# Shaping a nanobody against a Parcubacteria endonuclease

The target is an endonuclease from the Parcubacteria group, possibly just one domain of it.

Target sequence: MAVIGGKATSPKAARGVSGIRKDIDDETCFYSRWEANIARVFNFERIAWVHQPQRFSLGSHTYTPDFFLPDRGVYVEVKNYWNAYSLERDTKFRALYPNIPLRVISKKEYMKLQSLYAKDIKNWEYINSDWPESV

Starting nanobody: QVQLVESGGGLVQAGGSLRLSCAASGFTVADSFLAWYRQAPGKEREWVAAISFDPGRRKYADSVKGRFTISRDNAKNTVYLQMNSLKPEDTAVYYCYVILVEQYWGQGTQVTVSA

The predicted pose of the binder on its target:
Amino acid sequence: MAVIGGKATSPKAARGVSGIRKDIDDETCFYSRWEANIARVFNFERIAWVHQPQRFSLGSHTYTPDFFLPDRGVYVEVKNYWNAYSLERDTKFRALYPNIPLRVISKKEYMKLQSLYAKDIKNWEYINSDWPESV
Amino acid sequence: QVQLVESGGGLVQAGGSLRLSCAASGFTVADSFLAWYRQAPGKEREWVAAISFDPGRRKYADSVKGRFTISRDNAKNTVYLQMNSLKPEDTAVYYCYVILVEQYWGQGTQVTVSA
């Protein structure tokens, strides 16, 4: 199935393609197509965003959320899957930083956003597992 | 104890320039996300500019892009907002902001731009 926008991911390793998407802005390097598409939704809705705004200590390792929305005062994480590592990271973050708002866009919410926006956003990037059901 | 102290505000004519400073204590600006917000009378506080912990990444609200520059001086633990080509619409109290364990705000500095 054709990928709209950005470059295809590596065949076996990840769903995302790292790189700058000039339709989003000139400087931000997105790690995944899901992050890029969420930034496209923000731009479409005129929501200001800062990519990878702050590194938080979790003790032996760190965590950088994907976005901060300065007009909303909320961090956003785009989460393709929950595995044991990412679940532990989310749990630790919420325990150490209980007063910092963090919104996770999981696969279910991402797919809903895709169904609502992809037809109206010219450079929307699909991958096979994210492709909307055919009509 | 985290503190943010803004300074450098004042009265300036349209087209003029001001440089705001935000002196930080109790944390290191080099490793922190910092931002400037402003609030005009009768309006909600709005975001103006941000600088991430990555020194090369700066973001601006559309209304100030190309006119304002955020920067930091790690040796002085201070964040700046250089404001050029000021307009009466830029009149507001300007607040420095950091997020660490909690959100922290300075007390603000008044900027007044006369026509």

All structures and binding outcomes here are computed, with no affinity measurements behind them. Residues are numbered sequentially along each chain, not by an antibody scheme.

The nanobody starts out against a target loop running from Ala48 to Arg55. In CDR1, its Phe33 rests on the target's Val50, Pro53, Gln54 and Phe68. From CDR2, Ser52 and Phe53 meet the target's Pro53, while Arg57 and Lys59 hydrogen-bond to the loop's backbone. The framework's Tyr37 and Trp47 lie against the target's Pro70. In CDR3, Tyr97 touches the target's Phe68, and Ile99 touches its Tyr75 and Ile100.

## 1. Ser52Trp

Is Ser52Trp, in CDR2, a gain-of-affinity replacement?

Prediction: No, it reduces affinity.

The small serine sits against the target's Pro53. With tryptophan there, no reliable binding pose emerges, which suggests too little room for a double ring.

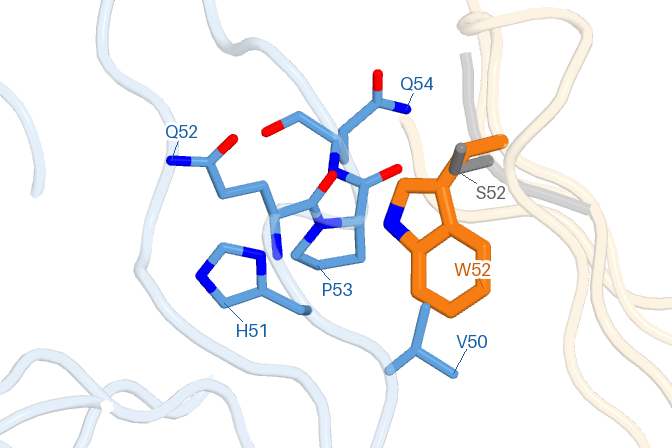
Ser52Trp is laid onto the earlier design's pose beside target residues Val50 to Gln54, with the old side chain gray, the new one orange and the target's residues blue. In every panel, a dashed line is a polar contact in that particular model; the text goes by what most predictions agree on, which may be fewer bonds.

## 2. Ile99Phe

Is the CDR3 variant Ile99Phe an improvement over the best design so far?

Prediction: No, it is a step backward.

Isoleucine nestles against the target's Tyr75 and Ile100, and its backbone hydrogen-bonds to Gln54. The variant cannot be placed with confidence. Phenylalanine is also hydrophobic, but its broad, rigid ring probably fits this patch poorly.

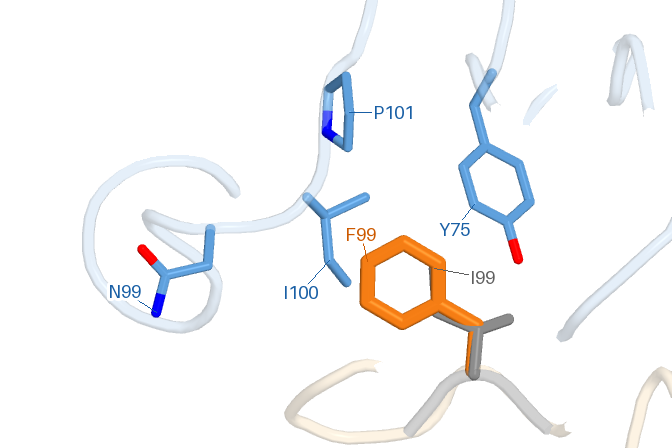
Ile99Phe is shown with the target's Tyr75, Asn99, Ile100 and Pro101.

## 3. Val101Asn

Is binding impaired by Val101Asn, in CDR3?

Prediction: Not at all; it is enhanced.

Both side chains only graze the target's Tyr97 and Ile100, so local contacts do not explain the gain. A polar amide may suit this peripheral spot, and elsewhere the backbone of the binder's Asp31 gains a hydrogen bond to the target's Gln54. Asn101 is carried forward.

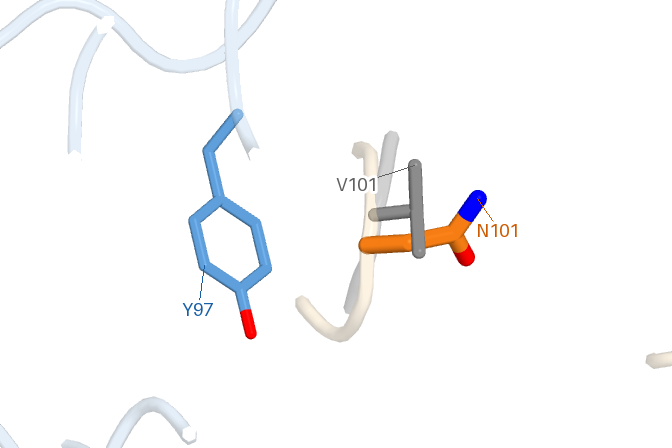
Val101Asn is shown near the target's Tyr97.

## 4. Asp31Pro and Ile99Leu

How is binding affected by Asp31Pro in CDR1 together with Ile99Leu in CDR3?

Prediction: Negatively, and by a large margin.

Asp31 had offered a backbone hydrogen bond to the target's Gln54, and Ile99 had leaned on Tyr75 and Ile100. Now no dependable pose is found. Proline restricts the backbone and lacks an amide hydrogen, while leucine branches differently from isoleucine. Either could be responsible.

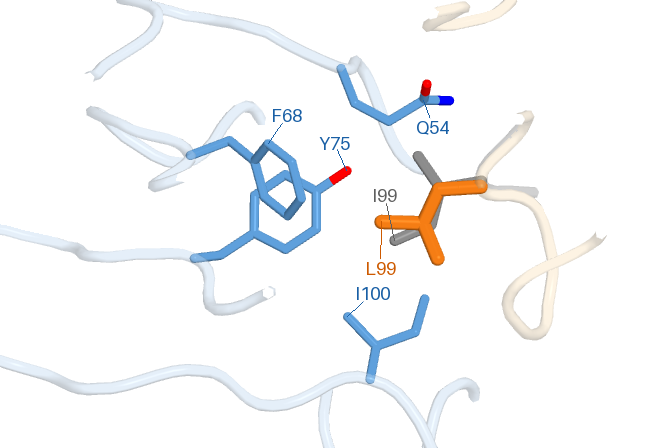
Ile99Leu is shown among the target's Gln54, Phe68, Tyr75 and Ile100.

## 5. Ser52Asn and Phe53Tyr

If the best design so far acquires Ser52Asn and Phe53Tyr, both in CDR2, which way does binding move?

Prediction: Downward, most likely.

Asparagine presses on the target's Pro53, which serine only brushes in this design. Tyrosine keeps phenylalanine's contacts with the target's Pro53, Gln54 and Arg55, so its hydroxyl brings no evident benefit. The binder's Asp31 also loses its bond to Gln54.

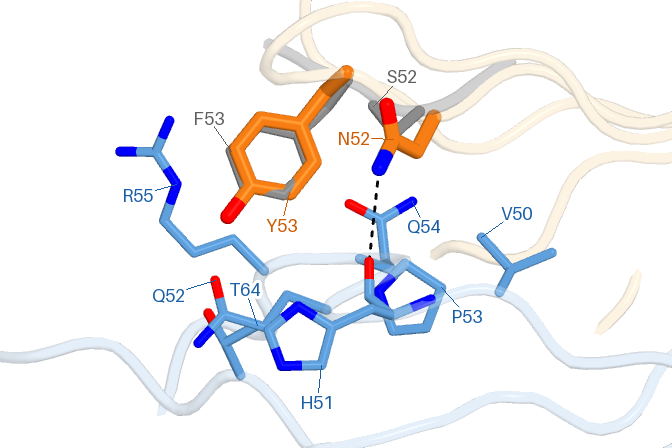
Ser52Asn and Phe53Tyr are shown with the target's Val50 to Arg55 and Thr64.

## 6. Phe33Tyr and Ile99Val

Do Phe33Tyr in CDR1 and Ile99Val in CDR3 together raise affinity?

Prediction: No, they reduce it sharply.

The variant has no trustworthy pose. Phe33 had sat among the target's Val50, Pro53, Gln54 and Phe68, a largely nonpolar setting where an added hydroxyl could be hard to bury. Valine also shortens the side chain facing the target's Tyr75 and Ile100, so the cause is not isolated.

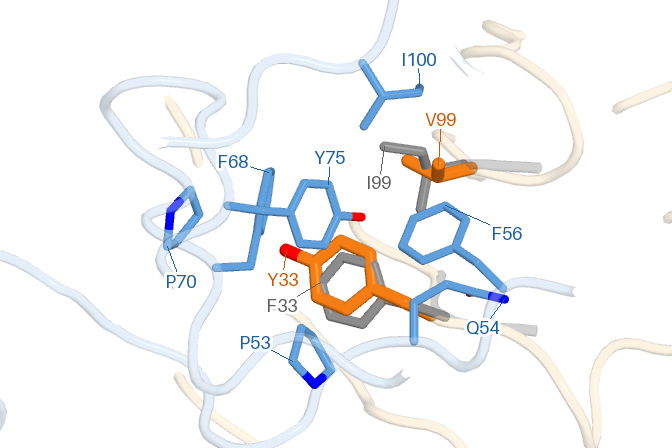
Phe33Tyr and Ile99Val are shown with target residues including Pro53, Phe68, Tyr75 and Ile100.

## 7. Phe53Pro and Glu102Gly

Does pairing Phe53Pro in CDR2 with Glu102Gly in CDR3 improve on the best design so far?

Prediction: No, it sets binding back.

Phenylalanine spans the target's Pro53, Gln54 and Arg55, whereas the new proline reaches only Gln54. Binder position 102 hardly meets the target with either residue. A backbone bond to Gln54 is gained at Ile99 and lost at Asp31. The reduced packing is a plausible cause, though glycine could also loosen CDR3.

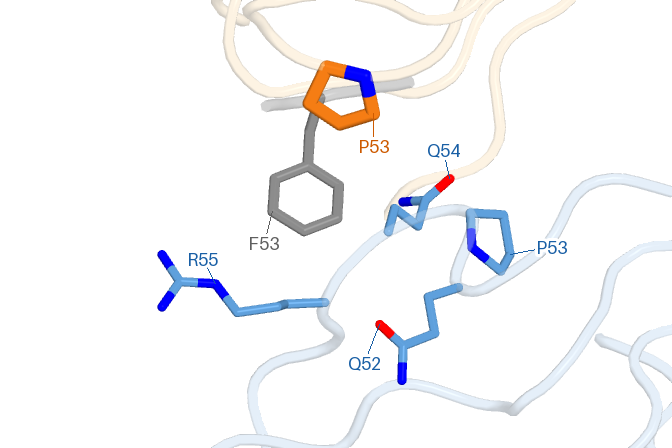
Phe53Pro is shown beside the target's Gln52, Pro53, Gln54 and Arg55.

## 8. Phe33Val and Ile99Val

Is binding impaired by Phe33Val in CDR1 combined with Ile99Val in CDR3?

Prediction: Yes, it is impaired.

Val33 keeps the target's Pro53, Gln54 and Phe68 but no longer reaches Val50. Val99 still touches the target's Tyr75 and Ile100. There are gains too, including a backbone bond from Val33 to the target's Pro53 and a salt bridge from the binder's Asp31 to Arg55. Added contacts evidently need not mean better predicted binding.

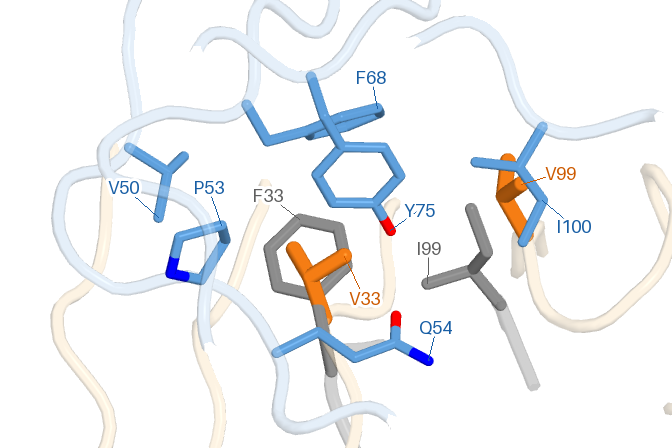
Phe33Val and Ile99Val are shown with the target's Val50, Pro53, Gln54, Phe68, Tyr75 and Ile100.

## 9. Phe33Val and Arg57Ser

How does binding respond to Phe33Val in CDR1 with Arg57Ser in CDR2?

Prediction: Negatively.

Valine again misses the target's Val50 and also stops packing on Gln54, so it may be too short. Position 57 trades a faint contact with the target's Glu27 for faint ones with Val50 and His51. The binder's Lys59 loses its hydrogen bond to the backbone of Trp49.

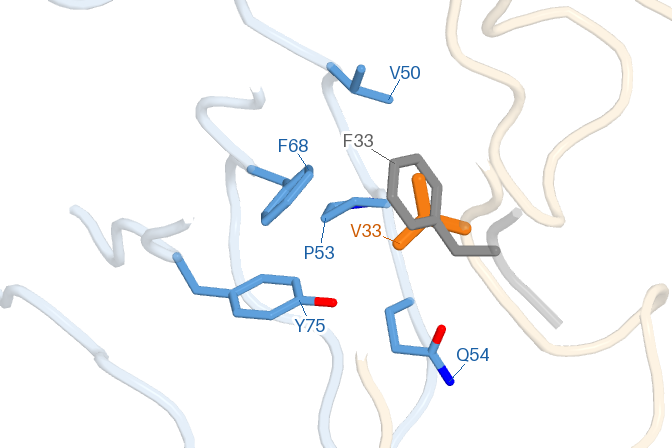
Phe33Val is shown with the target's Val50, Pro53, Gln54, Phe68 and Tyr75.

## 10. Ser52Asn

If the best design so far takes on Ser52Asn alone, where does binding go?

Prediction: Most likely down.

Asparagine again sits closer against the target's Pro53 than serine does. The binder's Asp31 and Phe33 both lose backbone bonds to the target's Gln54, although Ile99 gains one. The larger side chain may nudge neighbouring CDR1 out of position.

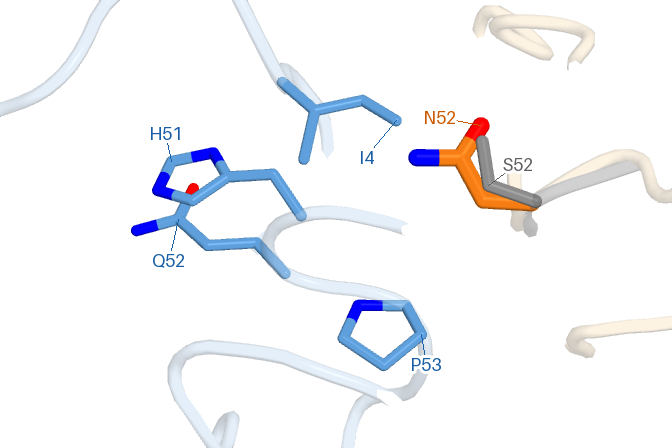
Ser52Asn is shown with the target's Ile4, His51, Gln52 and Pro53.

## 11. Ser32Met and Phe33Trp

Are Ser32Met and Phe33Trp, both in CDR1, a gain-of-affinity pair?

Prediction: No, affinity falls steeply.

Ser32 had only skimmed the target's Gln54, while Phe33 had filled the space by Val50, Pro53 and Phe68. With both enlarged, no convincing pose remains. Tryptophan may overfill that space, but methionine's part cannot be separated out.

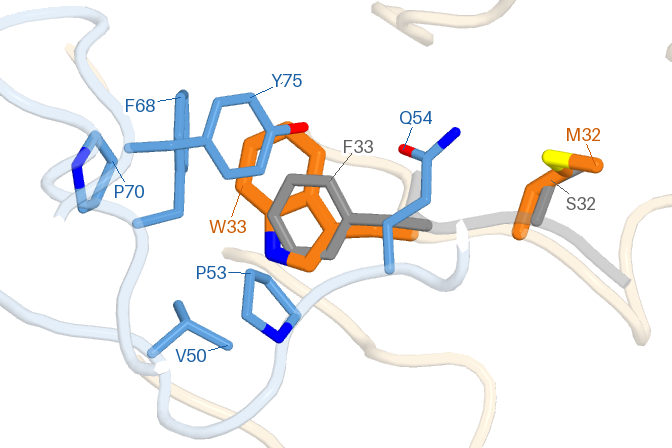
Ser32Met and Phe33Trp are shown with target residues including Val50, Pro53, Gln54 and Phe68.

## 12. Phe33Leu

Is the CDR1 variant Phe33Leu an improvement over the best design so far?

Prediction: Yes, it is an improvement.

Leucine gives up packing on the target's Gln54 but keeps the backbone bond to it, along with the hydrophobic contacts to Val50, Pro53 and Phe68. It seems long enough to reach Val50, unlike valine, and easier to accommodate than a ring. Leu33 is kept.

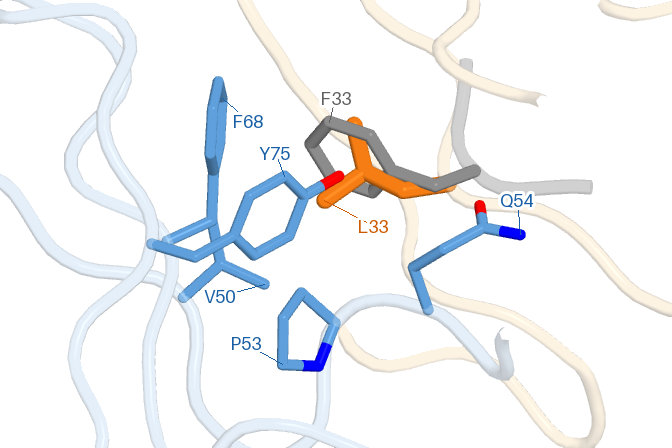
Phe33Leu is shown among the target's Val50, Pro53, Gln54, Phe68 and Tyr75.

## 13. Leu33Val and Phe53Tyr

Does binding suffer from Leu33Val in CDR1 with Phe53Tyr in CDR2?

Prediction: Yes, severely.

Valine picks up the target's Tyr75 and a backbone bond with its Pro53, but once more loses Val50. Tyrosine adds contacts with the target's Gln52 and Thr64, while the binder's Lys59 loses its bond to Trp49. These shifts do not readily explain so large a drop.

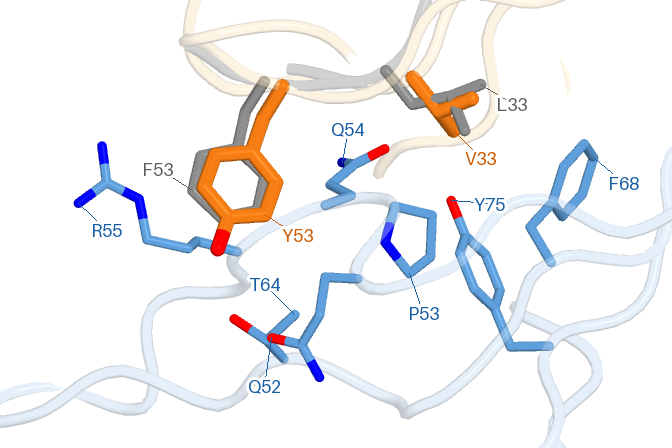
Leu33Val and Phe53Tyr are shown with the target's Gln52 to Arg55, Thr64, Phe68 and Tyr75.

## 14. Ser32Tyr and Arg57Asn

How is binding affected by Ser32Tyr in CDR1 plus Arg57Asn in CDR2?

Prediction: Positively.

Tyrosine lightly touches the target's Pro53, Gln54 and Arg55, where serine had grazed only Gln54. Arginine had brushed the target's Glu27 and Thr28; asparagine makes no lasting contact. The binder's Leu33 and Ile99 gain contacts with Gln54, although Lys59 loses its bond to Trp49. A better seat around Gln54 may explain the gain, but neither replacement can be credited alone. Both are carried forward.

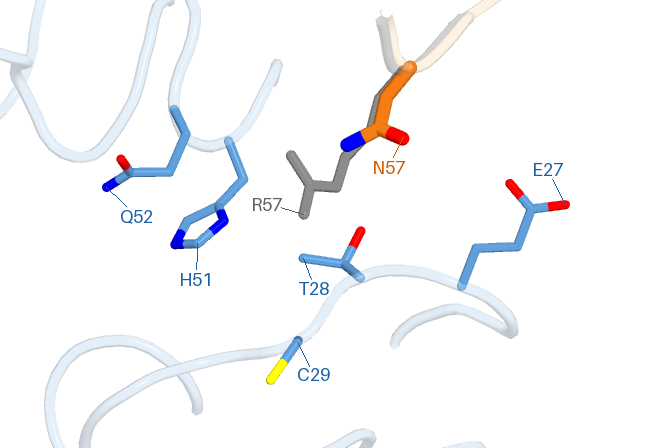
Arg57Asn is shown with the target's Glu27, Thr28, Cys29, His51 and Gln52.

## 15. Arg58Lys and Ile99Val

If the best design so far acquires Arg58Lys in CDR2 and Ile99Val in CDR3, which way does binding move?

Prediction: Upward, most likely.

Position 58 stays positively charged and off the interface. Val99 retains the target's Tyr75, Ile100 and the backbone bond to Gln54, and exchanges Phe68 for Phe56. The binder's Leu33 lets go of Gln54. Valine's earlier setbacks came alongside Tyr33 or Val33, so its value may depend on its neighbours, and Lys58 may contribute indirectly. Both replacements stay.

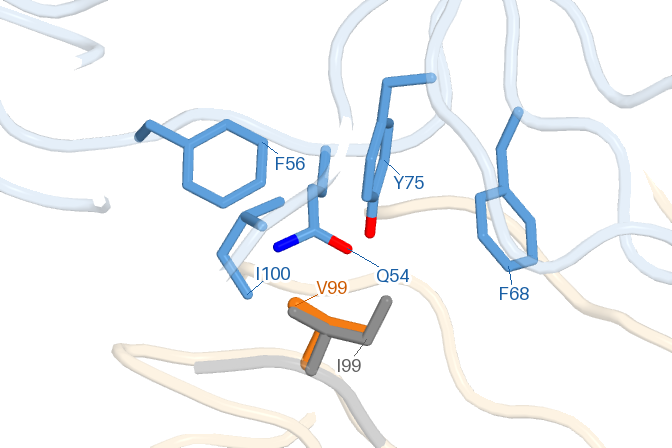
Ile99Val is shown with the target's Gln54, Phe56, Phe68, Tyr75 and Ile100.

## 16. Ser52Asn

Is Ser52Asn a gain-of-affinity replacement in this updated design?

Prediction: No, it lowers affinity.

Asparagine keeps serine's contact with the target's Pro53 and adds hydrogen bonds to the backbone of His51 and Gln52. The binder's Leu33 regains its bond to Gln54, but its Phe53 loses contact with Gln52. The new bonds apparently do not repay the cost of fitting a larger polar group here.

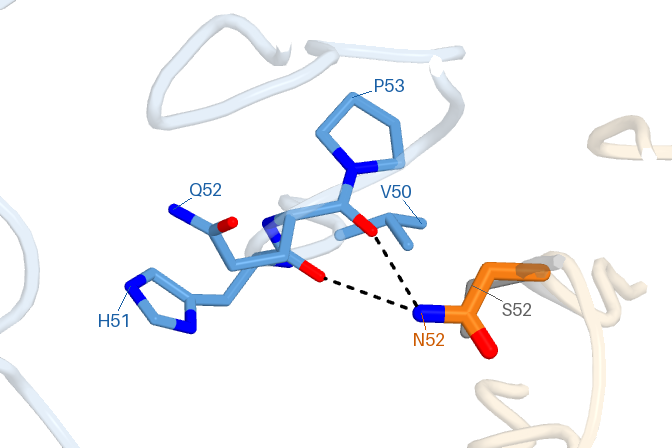
Ser52Asn is shown with the target's Val50, His51, Gln52 and Pro53.

## What this target wants from a binder

The best design overall is variant 15, which carries Ser32Tyr, Phe33Leu, Arg57Asn, Arg58Lys, Ile99Val and Val101Asn. It has a confidently modelled interface and is predicted to bind far better than the start.

Final nanobody: QVQLVESGGGLVQAGGSLRLSCAASGFTVADYLLAWYRQAPGKEREWVAAISFDPGNKKYADSVKGRFTISRDNAKNTVYLQMNSLKPEDTAVYYCYVVLNEQYWGQGTQVTVSA

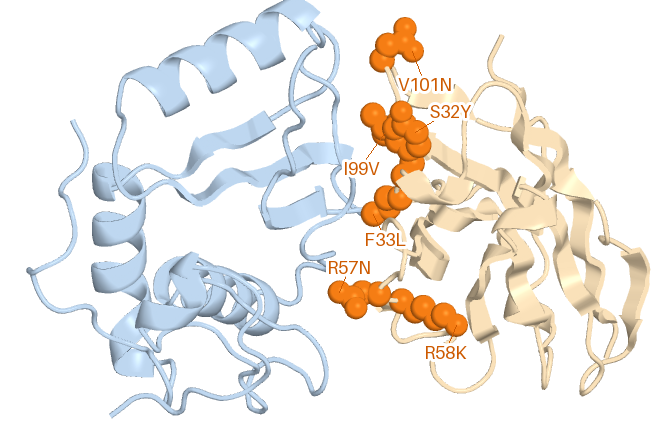
The final complex is shown with the target pale blue, the binder pale orange and the side chains that differ from the start as orange spheres.

The predictions favor well-fitted hydrophobic side chains. Binder position 33 does best with leucine, which reaches the target's Val50, Pro53 and Phe68. Position 99 suits a compact, beta-branched valine or isoleucine against the target's Tyr75 and Ile100, with its backbone bonded to Gln54. In CDR2, a small serine is preferred at 52, and phenylalanine at 53 lies along the target's Gln52 to Arg55.

The binder's Tyr37, Trp47, Lys59 and Tyr97 complete the interface but were never varied. Tyr37 and Trp47 hold the target's Pro70, Lys59 lies on Trp49 and Val50 and forms a salt bridge with Asp25, and Tyr97 meets Phe68. At the binder's edge, asparagine is favored over valine at 101.

The predictions argue against tryptophan or asparagine at binder position 52 and phenylalanine at 99. Less certainly, since these appear only in pairs, they discourage valine, tyrosine or tryptophan at 33, proline at 31, and proline or tyrosine at 53. An extra hydrogen bond or contact is not, by itself, a reason to expect tighter binding.